The target is a protein of the alkyl hydroperoxide reductase subunit C/thiol-specific antioxidant family, from unclassified Deltaproteobacteria. Its site is a mostly helical stretch, rich in nonpolar side chains, with an asparagine and arginines toward one end. All structures and binding changes described here come from a computational model that evaluates predicted interfaces, and none is measured.

Target sequence: MASRLTIGNKARDFRLKTPWDAEMGFYDAVGNNPAVLIFLRYYGCPVCQMEMAKIKQDIELVGKKGGRVFVVLQSPPETIAALITRDDFPFTIICDPEGKVFQLYGVEAGGIFKYLHPAGLVAAIRAVNRGFRHGKFEGKETQLPAAFAMTGDKLIKYSRYGKNIGDMPPLSQMIIGI

Starting binder sequence: SNELEKMKKYLEKQEKELKQMLRERLGPEAYELAAELVKDYVNKQFYYFSKGEISAEKIEEFIKMAKEMIIKEFP

Here is the predicted structure of the unmutated complex.
Amino acid sequence: MASRLTIGNKARDFRLKTPWDAEMGFYDAVGNNPAVLIFLRYYGCPVCQMEMAKIKQDIELVGKKGGRVFVVLQSPPETIAALITRDDFPFTIICDPEGKVFQLYGVEAGGIFKYLHPAGLVAAIRAVNRGFRHGKFEGKETQLPAAFAMTGDKLIKYSRYGKNIGDMPPLSQMIIGI
Amino acid sequence: SNELEKMKKYLEKQEKELKQMLRERLGPEAYELAAELVKDYVNKQFYYFSKGEISAEKIEEFIKMAKEMIIKEFP
């Protein structure tokens, strides 16, 4: 597991796998623009579906800064392509079923106390109450979320390692410094 | 084993209480899904308790927190 990234560190480059496009480098995809990189768990998770819907709703806040949003999931590309289309989300979905990008950013599977913390249960109930439904389990069930925002030179301006499976701040909070 | 049986009965009671709280606060479709999440959550608590990886005191703390958070989240 690589060390965690904090404000002032440089975001790490990697090869991004997507459901619909050829592999490319993350730095190449970002170019000289601001970026938001969000680690969720897997698409079948209702909490993740709810977070992706919230990102979609608020994505113009990032667009106003000239930036792009990237979401990393443990789901393989074929799972995503079977369930949604290219146009369902305005952000880039990165598929990391082997956990290599998660490891590179120090985004760990949590210990049992973080996994068993009731905030995760309540987040899941909130998601199903809002109409999201559990699908296929993929990757590590104890995987925790994380969020990063960076300027075009890849300098981290926001860093959050989730305290539980439901710990994801709003997009507006992430982009204050970019 | 006596400790395991006591914890099992405690969690069965807590599952029923949590489900009743959610039944009072959610619509019927959302309730059915939330009830399954509660059942799974309680089963996980017991599983890790039976392996000696979480204490009875911590489980009681988490259950109390869950109830408080449900009241706050779904008034």
């Amino acid at each position: 597991m690589a060390s965690r990234l904090t404000i002032g560190n440089k975001a790490r480059d990697f090869r991004l796998k997507t459901p619909w496009d050829a592999e490319m480098g993350f730095y190449d995809a970002v170019g000289n623009n601001p970026a938001v990189l969000i680690f969720l768990r897997y698409y079948g998770c209702p909490v993740c579906q709810m977070e992706m819907a919230k990102i979609k709703q608020d994505i113009e806040l990032v667009g106003k800064k000239g930036g792009r949003v990237f979401v990393v999931l443990q789901s393989p590309p074929e799972t995503i392509a079977a369930l949604i289309t290219r146009d369902d989300f305005p952000f880039t979905i990165i598929c990391d079923p082997e956990g290599k990008v998660f490891q590179l950013y120090g985004v760990e599977a949590g210990g049992i106390f973080k996994y068993l913390h009731p905030a995760g249960l309540v987040a899941a109930i909130r998601a199903v109450n809002r109409g999201f439904r559990h699908g296929k389990f993929e990757g590590k069930e104890t995987q925790l979320p994380a969020a990063f925002a960076m300027t075009g030179d890849k300098l981290i301006k926001y860093s959050r390692y989730g305290k539980n499976i439901g710990d994801m701040p709003p997009l507006s909070q992430m982009i204050i410094g970019i | 084993s006596n400790e395991l049986e006591k914890m099992k009965k405690y969690l069965e009671k807590q599952e029923k209480e949590l489900k009743q709280m959610l039944r009072e606060r959610l619509g019927p479709e959302a309730y059915e899904l939330a009830a399954e999440l509660v059942k799974d959550y309680v089963n996980k608590q017991f599983y890790y308790f039976s392996k000696g990886e979480i204490s009875a005191e911590k489980i009681e703390e988490f259950i109390k927190m869950a109830k408080e958070m449900i009241i706050k989240e779904f008034p």

The site runs from Ile112 to Arg133 of the target, while residues numbered up to 75 refer to the binder, which meets it chiefly through its second and third helices. Each candidate is built from the best design so far, called the reference, and compared with it.

The first candidate changes tyrosine 48 to histidine, and the predicted binding outcome is a wash. From the binder's second helix, Tyr48 touches the target's Ile112, Tyr115 and Leu116. The smaller histidine gives up Tyr115, while the binder's Ile54 picks up Leu116. The full reach of the tyrosine appears dispensable.

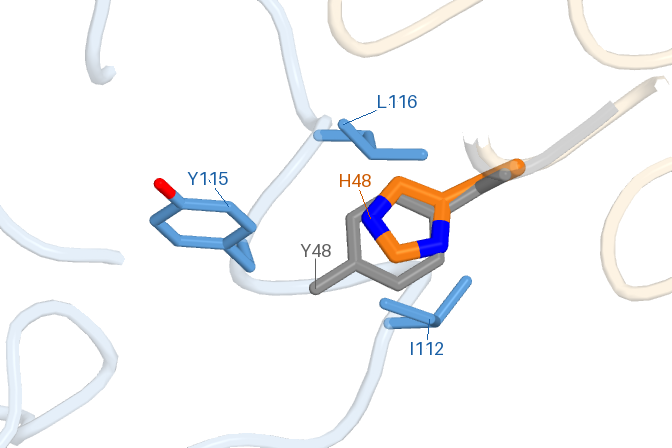
Tyrosine 48 to histidine beside the target's Ile112, Tyr115 and Leu116, with the old side chain gray, the new one orange and target residues blue. Dashes in these pictures mark polar contacts in a single prediction; the discussion ignores those that don't recur across predictions.

Versus the reference, tyrosine 48 to histidine together with phenylalanine 62 to tyrosine is predicted to bind equally well. His48 behaves as before. In the third helix, Tyr62 keeps the target's Leu116, His117 and Pro118, but trades packing against Phe113 for a hydrogen bond to its backbone. The added hydroxyl finds a partner without evident profit.

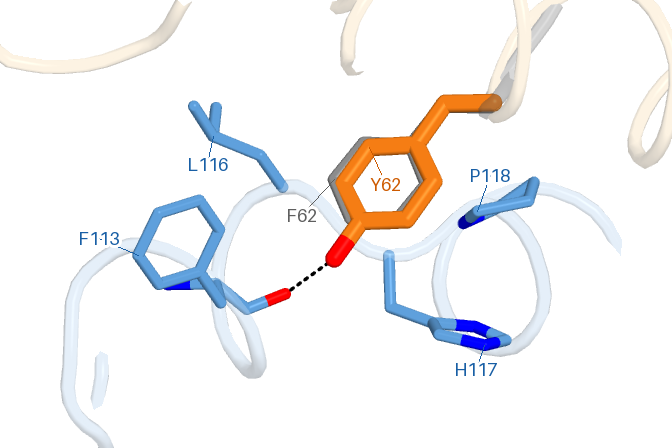
Phenylalanine 62 to tyrosine, with the target's Phe113, Leu116, His117 and Pro118.

All told, the variant combining leucine 37 to phenylalanine with tyrosine 48 to lysine is expected to bind the target more weakly. Phe37, in the second helix, meets the same target residues as the leucine: Ala124, Ile125 and Val128. Lys48 retains Ile112 and Leu116 but loses Tyr115. A charge beside nonpolar groups may be costly, though the bulkier ring could also be responsible.

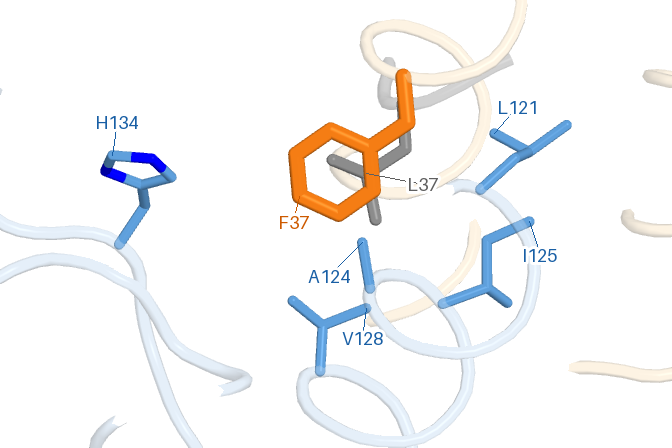
Leucine 37 to phenylalanine among the target's Leu121, Ala124, Ile125, Val128 and His134.

For glutamate 29 to glutamine paired with tyrosine 48 to lysine, the computed outcome is a loss. Neutralizing the binder's Glu29 removes its salt bridge to the target's Arg133, and Lys48 again lies against Ile112 and Leu116. Suspicion falls on the lysine, which both weakened candidates share, but it is not tested alone.

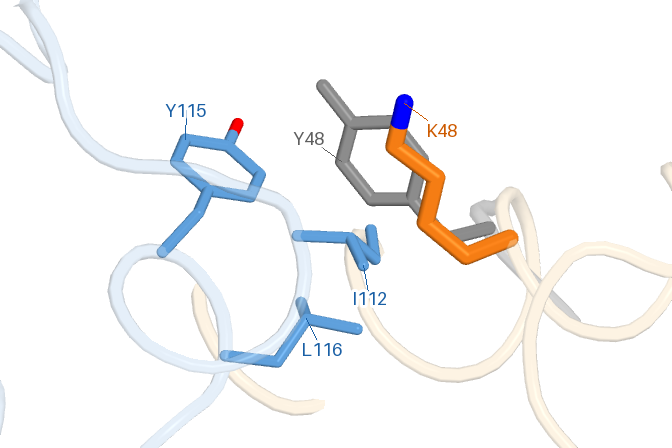
Tyrosine 48 to lysine, with the target's Ile112, Tyr115 and Leu116.

Against the reference, leucine 33 to alanine with glutamate 73 to aspartate binds better in the model. Ala33, in the second helix, still touches the target's Val128 and Arg133. Asp73, in the third, keeps Val122 and the salt bridge to Arg126, though it no longer packs against that arginine. Shorter side chains may let the helices settle more comfortably. This candidate becomes the reference.

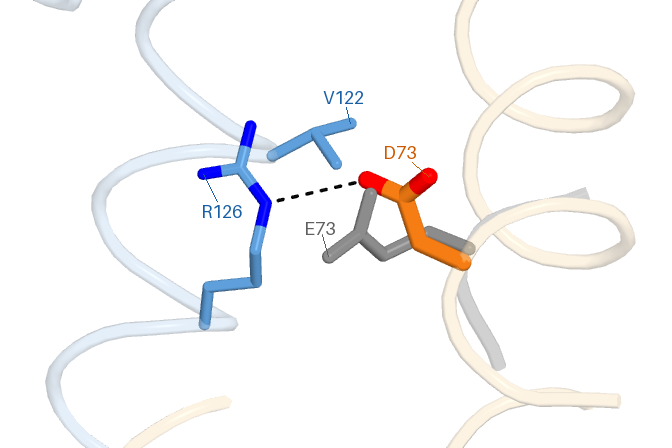
Glutamate 73 to aspartate, with the target's Val122 and Arg126.

The tyrosine 48 to isoleucine variant is predicted to bind no differently. In the present reference, Tyr48 touches only the target's Ile112 and Leu116, and isoleucine reaches both. An aliphatic side chain seems to serve this nonpolar patch as well as a ring does, and the reference stands.

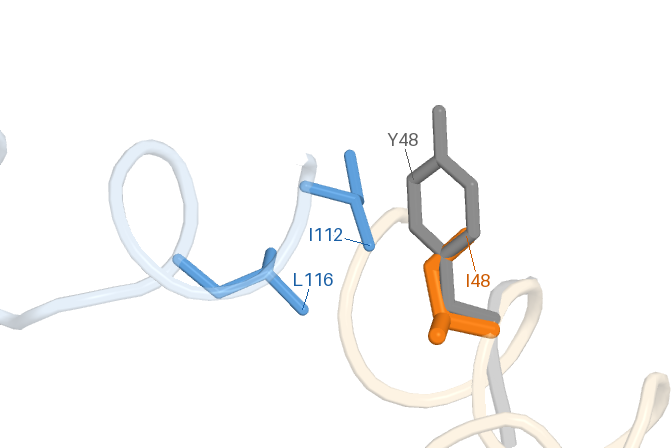
Tyrosine 48 to isoleucine, with the target's Ile112 and Leu116.

The modelled outcome for leucine 22 to histidine with isoleucine 54 to valine is a wash. His22, in the first helix, preserves the contact with the target's Ile125. Val54, in a binder loop, still reaches Phe113 and Leu116 despite being a carbon smaller. With the same partners retained, neither mutation is adopted.

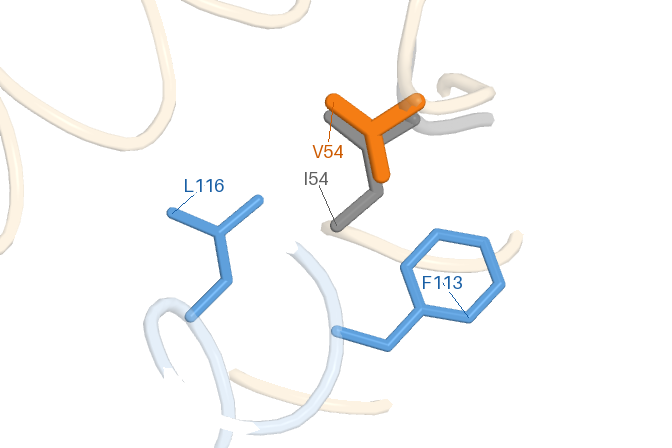
Isoleucine 54 to valine, with the target's Phe113 and Leu116.

Versus the reference, leucine 26 to histidine with glutamate 29 to tyrosine is computed to bind equally well. At loop position 26, nonpolar contact with the target's Asn129 becomes a hydrogen bond, while the binder's Phe74 shifts from Asn129 to Val122. Glu29 only grazes Arg133 in this reference, as does the tyrosine, so there is probably little to lose there.

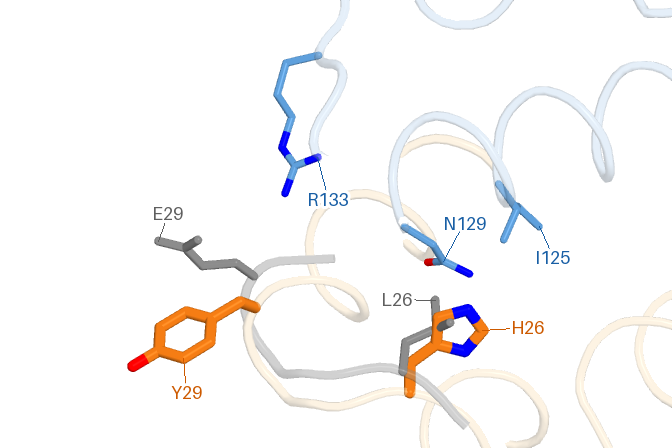
Leucine 26 to histidine and glutamate 29 to tyrosine, with the target's Ile125, Asn129 and Arg133.

Overall, the phenylalanine 74 to asparagine variant is expected to bind no differently. Near the binder's C terminus, Phe74 covers the target's Ile125, Arg126 and Asn129, whereas asparagine merely brushes Asn129. The binder's Ile70 comes into contact with Ile125, which may compensate for the missing ring. The phenylalanine stays.

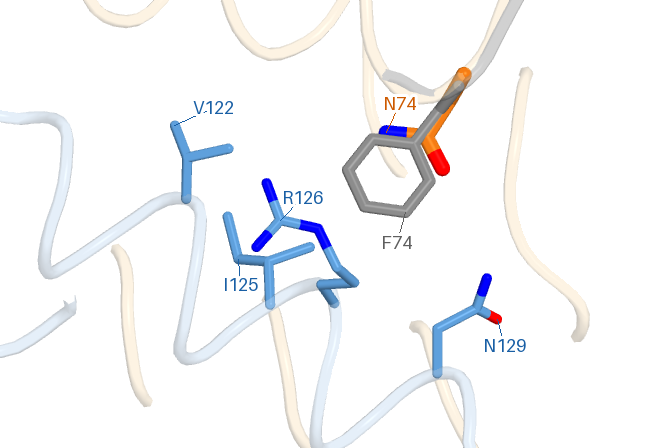
Phenylalanine 74 to asparagine, with the target's Val122, Ile125, Arg126 and Asn129.

For alanine 33 to glutamine with aspartate 73 to glutamate, the predicted outcome is a loss. Gln33 keeps the target's Val128 and Arg133 and adds a hydrogen bond to the backbone of His134. Glu73 holds the salt bridge and regains packing against Arg126. These added contacts do not explain the decline, although it fits a preference for a short side chain at one or both positions.

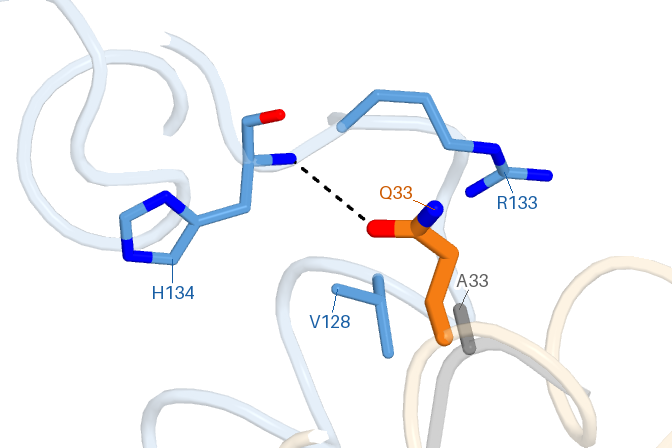
Alanine 33 to glutamine, with the target's Val128, Arg133 and His134.

Compared with the reference, leucine 18 to methionine with glutamine 45 to leucine is predicted to bind better. Position 18, in the first helix, has no stable target contact in either form. In the second helix, Leu45 gives up the glutamine's hydrogen bond to the backbone of the target's Leu116 but still rests against that residue. Leucine against leucine is a plausible source of the gain, although an indirect effect of Met18 cannot be excluded. Both mutations enter the reference.

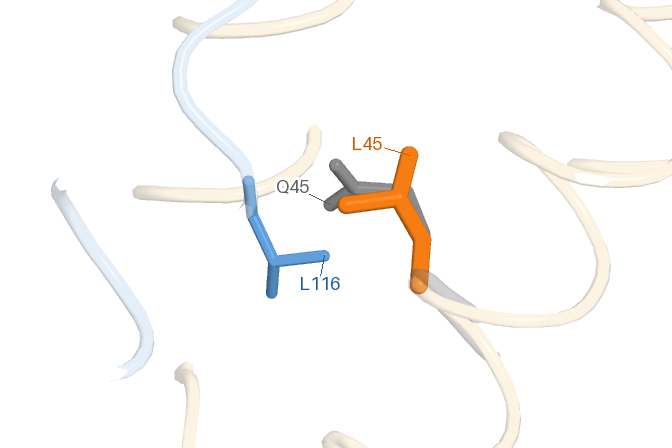
Glutamine 45 to leucine beside the target's Leu116.

All told, the variant with alanine 33 to leucine and aspartate 73 to glutamate binds more weakly in the model. These reversions restore the starting residues. Leu33 touches the target's Val128 and Arg133 just as alanine does, and Glu73 again adds packing against Arg126. The result mirrors the earlier gain from shortening the pair.

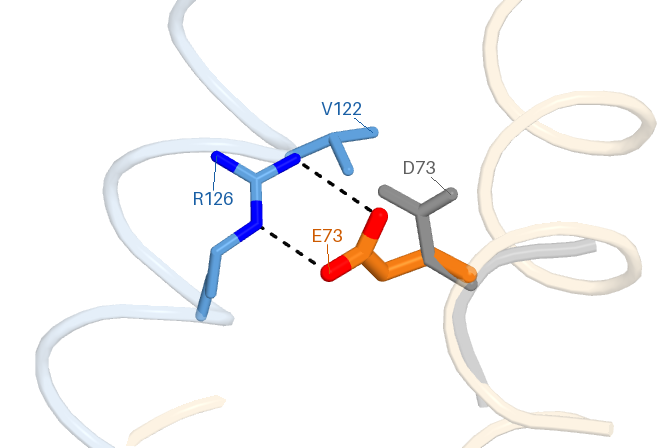
Aspartate 73 to glutamate, with the target's Val122 and Arg126.

The computed outcome for aspartate 73 to glutamate alone is a wash. Either acid touches the target's Val122 and forms the salt bridge with Arg126, and the glutamate's extra packing seems to matter little. This points to the binder's position 33 as the likely source of the losses with leucine and glutamine, and of the gain with alanine. Asp73 is kept.

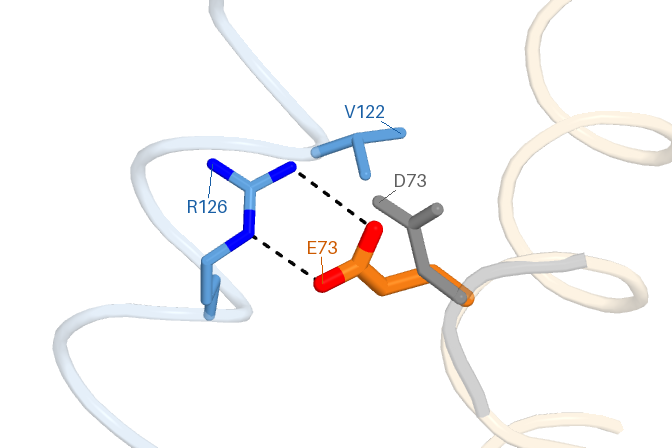
Aspartate 73 to glutamate as a single mutation, beside the target's Val122 and Arg126.

Versus the reference, isoleucine 54 to tyrosine is expected to bind equally well. Ile54 here touches only the target's Phe113. Tyrosine extends to Ile112 and Leu116 and forms hydrogen bonds to the backbone of Ile112 and Phe113. The cost of stripping water from these polar groups may offset the new interactions.

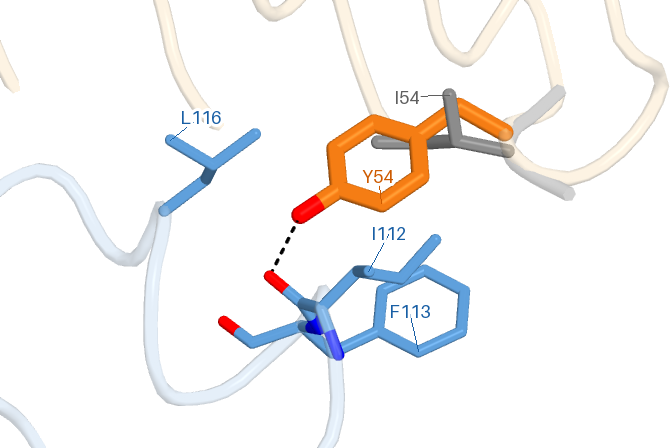
Isoleucine 54 to tyrosine, with the target's Ile112, Phe113 and Leu116.

The isoleucine 54 to methionine variant is predicted to bind the target more strongly. Like isoleucine, methionine contacts just the target's Phe113. Elsewhere, the binder's Ala30 gains Asn129, Lys44 gains Leu116 and Lys58 gains Phe113, but these contacts also appear with Tyr54 and cannot by themselves explain the improvement. A flexible, unbranched, sulfur-bearing chain may fit the aromatic ring better than isoleucine, valine or tyrosine does. Met54 joins the reference.

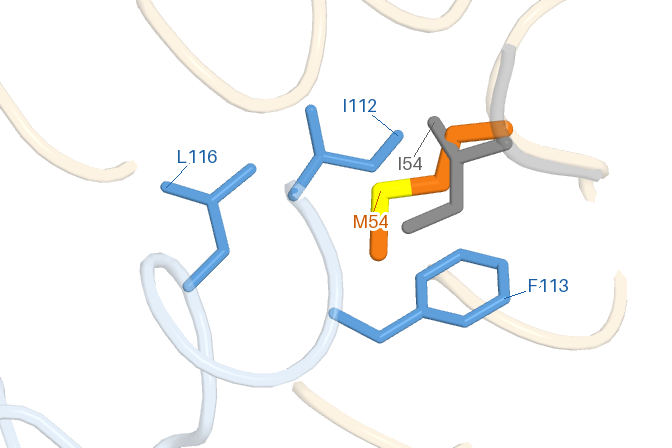
Isoleucine 54 to methionine, with the target's Ile112, Phe113 and Leu116.

For leucine 26 to glutamine with valine 38 to isoleucine, the modelled outcome is a wash. Gln26 forms a hydrogen bond to the target's Asn129, as histidine did, and the binder's Phe74 again moves from Asn129 to Val122, so one interaction may simply replace another. In the second helix, position 38 stays at the fringe of the target's Leu121 and Ile125 even with the extra carbon.

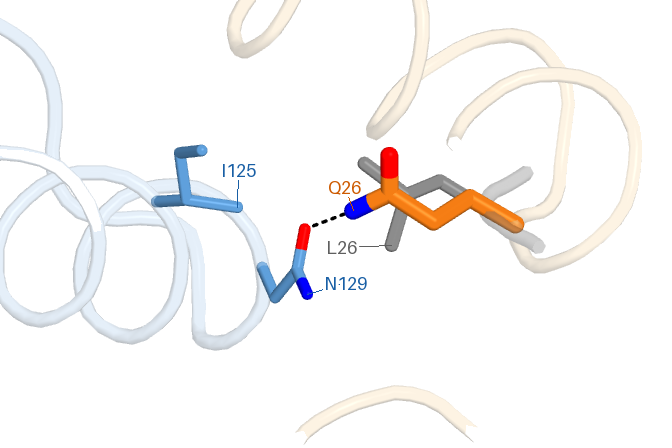
Leucine 26 to glutamine, with the target's Ile125 and Asn129.

Against the reference, alanine 33 to valine with isoleucine 70 to methionine is predicted to bind worse. Val33 keeps the target's Val128 and Arg133, while Met70, in the third helix, only skims Leu121, Val122 and Ile125. The binder's Glu29 regains its salt bridge to Arg133, but Ala30 loses Asn129 and Leu37 loses Val128. Extra bulk at 33 may nudge the second helix away, in keeping with the other enlargements there, though Met70 could contribute.

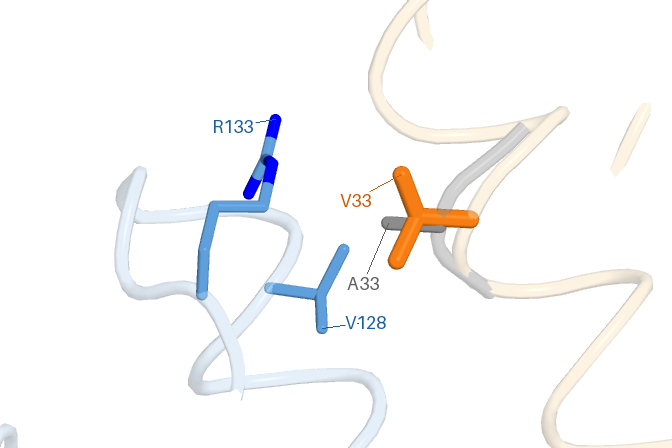
Alanine 33 to valine, with the target's Val128 and Arg133.

All told, the variant with tyrosine 41 to tryptophan and tyrosine 48 to threonine is expected to bind more strongly. In the second helix, Trp41 preserves the hydrogen bond to the backbone of the target's Leu116 and the packing against Leu116 and Leu121. It also recovers Pro118, a contact lost when Met18 and Leu45 were introduced. Thr48 retains only Ile112. The broad indole, which offers both nonpolar surface and a hydrogen-bond donor, is an appealing explanation, but neither mutation is tested alone. Both are kept.

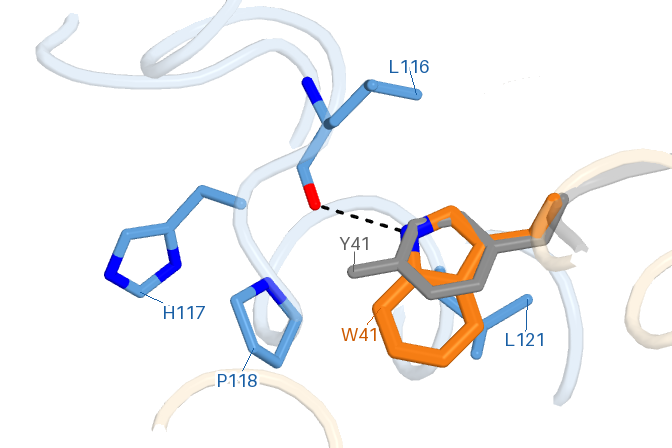
Tyrosine 41 to tryptophan, with the target's Leu116, His117, Pro118 and Leu121.

This candidate is the best overall. It has a confidently modelled interface and is predicted to bind far better than the starting design, from which it differs by Met18, Ala33, Trp41, Leu45, Thr48, Met54 and Asp73.

Final binder sequence: SNELEKMKKYLEKQEKEMKQMLRERLGPEAYEAAAELVKDWVNKLFYTFSKGEMSAEKIEEFIKMAKEMIIKDFP

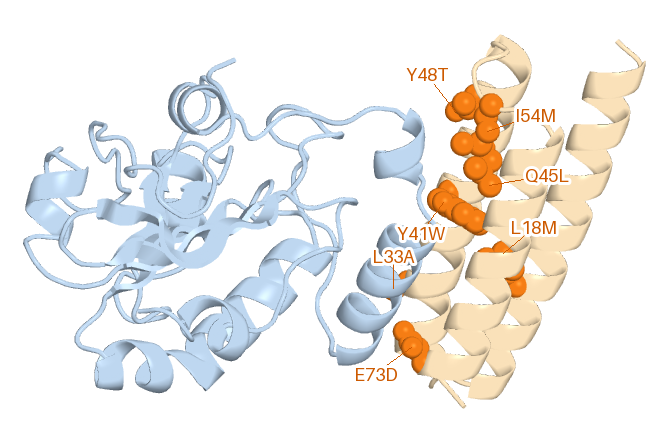
The final complex, with the target pale blue, the binder pale orange and side chains that differ from the start as orange spheres.

Against this target, the predictions favor closely fitted nonpolar contact along the site. At one end, the binder's Met54 suits the target's Phe113, and Leu45 and Trp41 gather around Leu116, with the tryptophan also bonding to its backbone; these two are supported only as members of paired mutations. The binder's Lys44 forms a hydrogen bond to Tyr115, while Phe62, Met65 and Met69 surround Pro118. Farther along, the binder's Leu22, Ala34 and Leu37 cover Ile125. Position 33 appears to need a very small side chain opposite Val128 and Arg133, and either acid at 73 pairs with Arg126.

The predictions argue against anything larger than alanine at binder position 33 and, less firmly, against lysine at 48, a position that otherwise accepts varied uncharged residues. Additional hydrogen bonds from positions 26, 54 and 62 bring no computed benefit, so the model favors a good nonpolar fit over further polar contacts.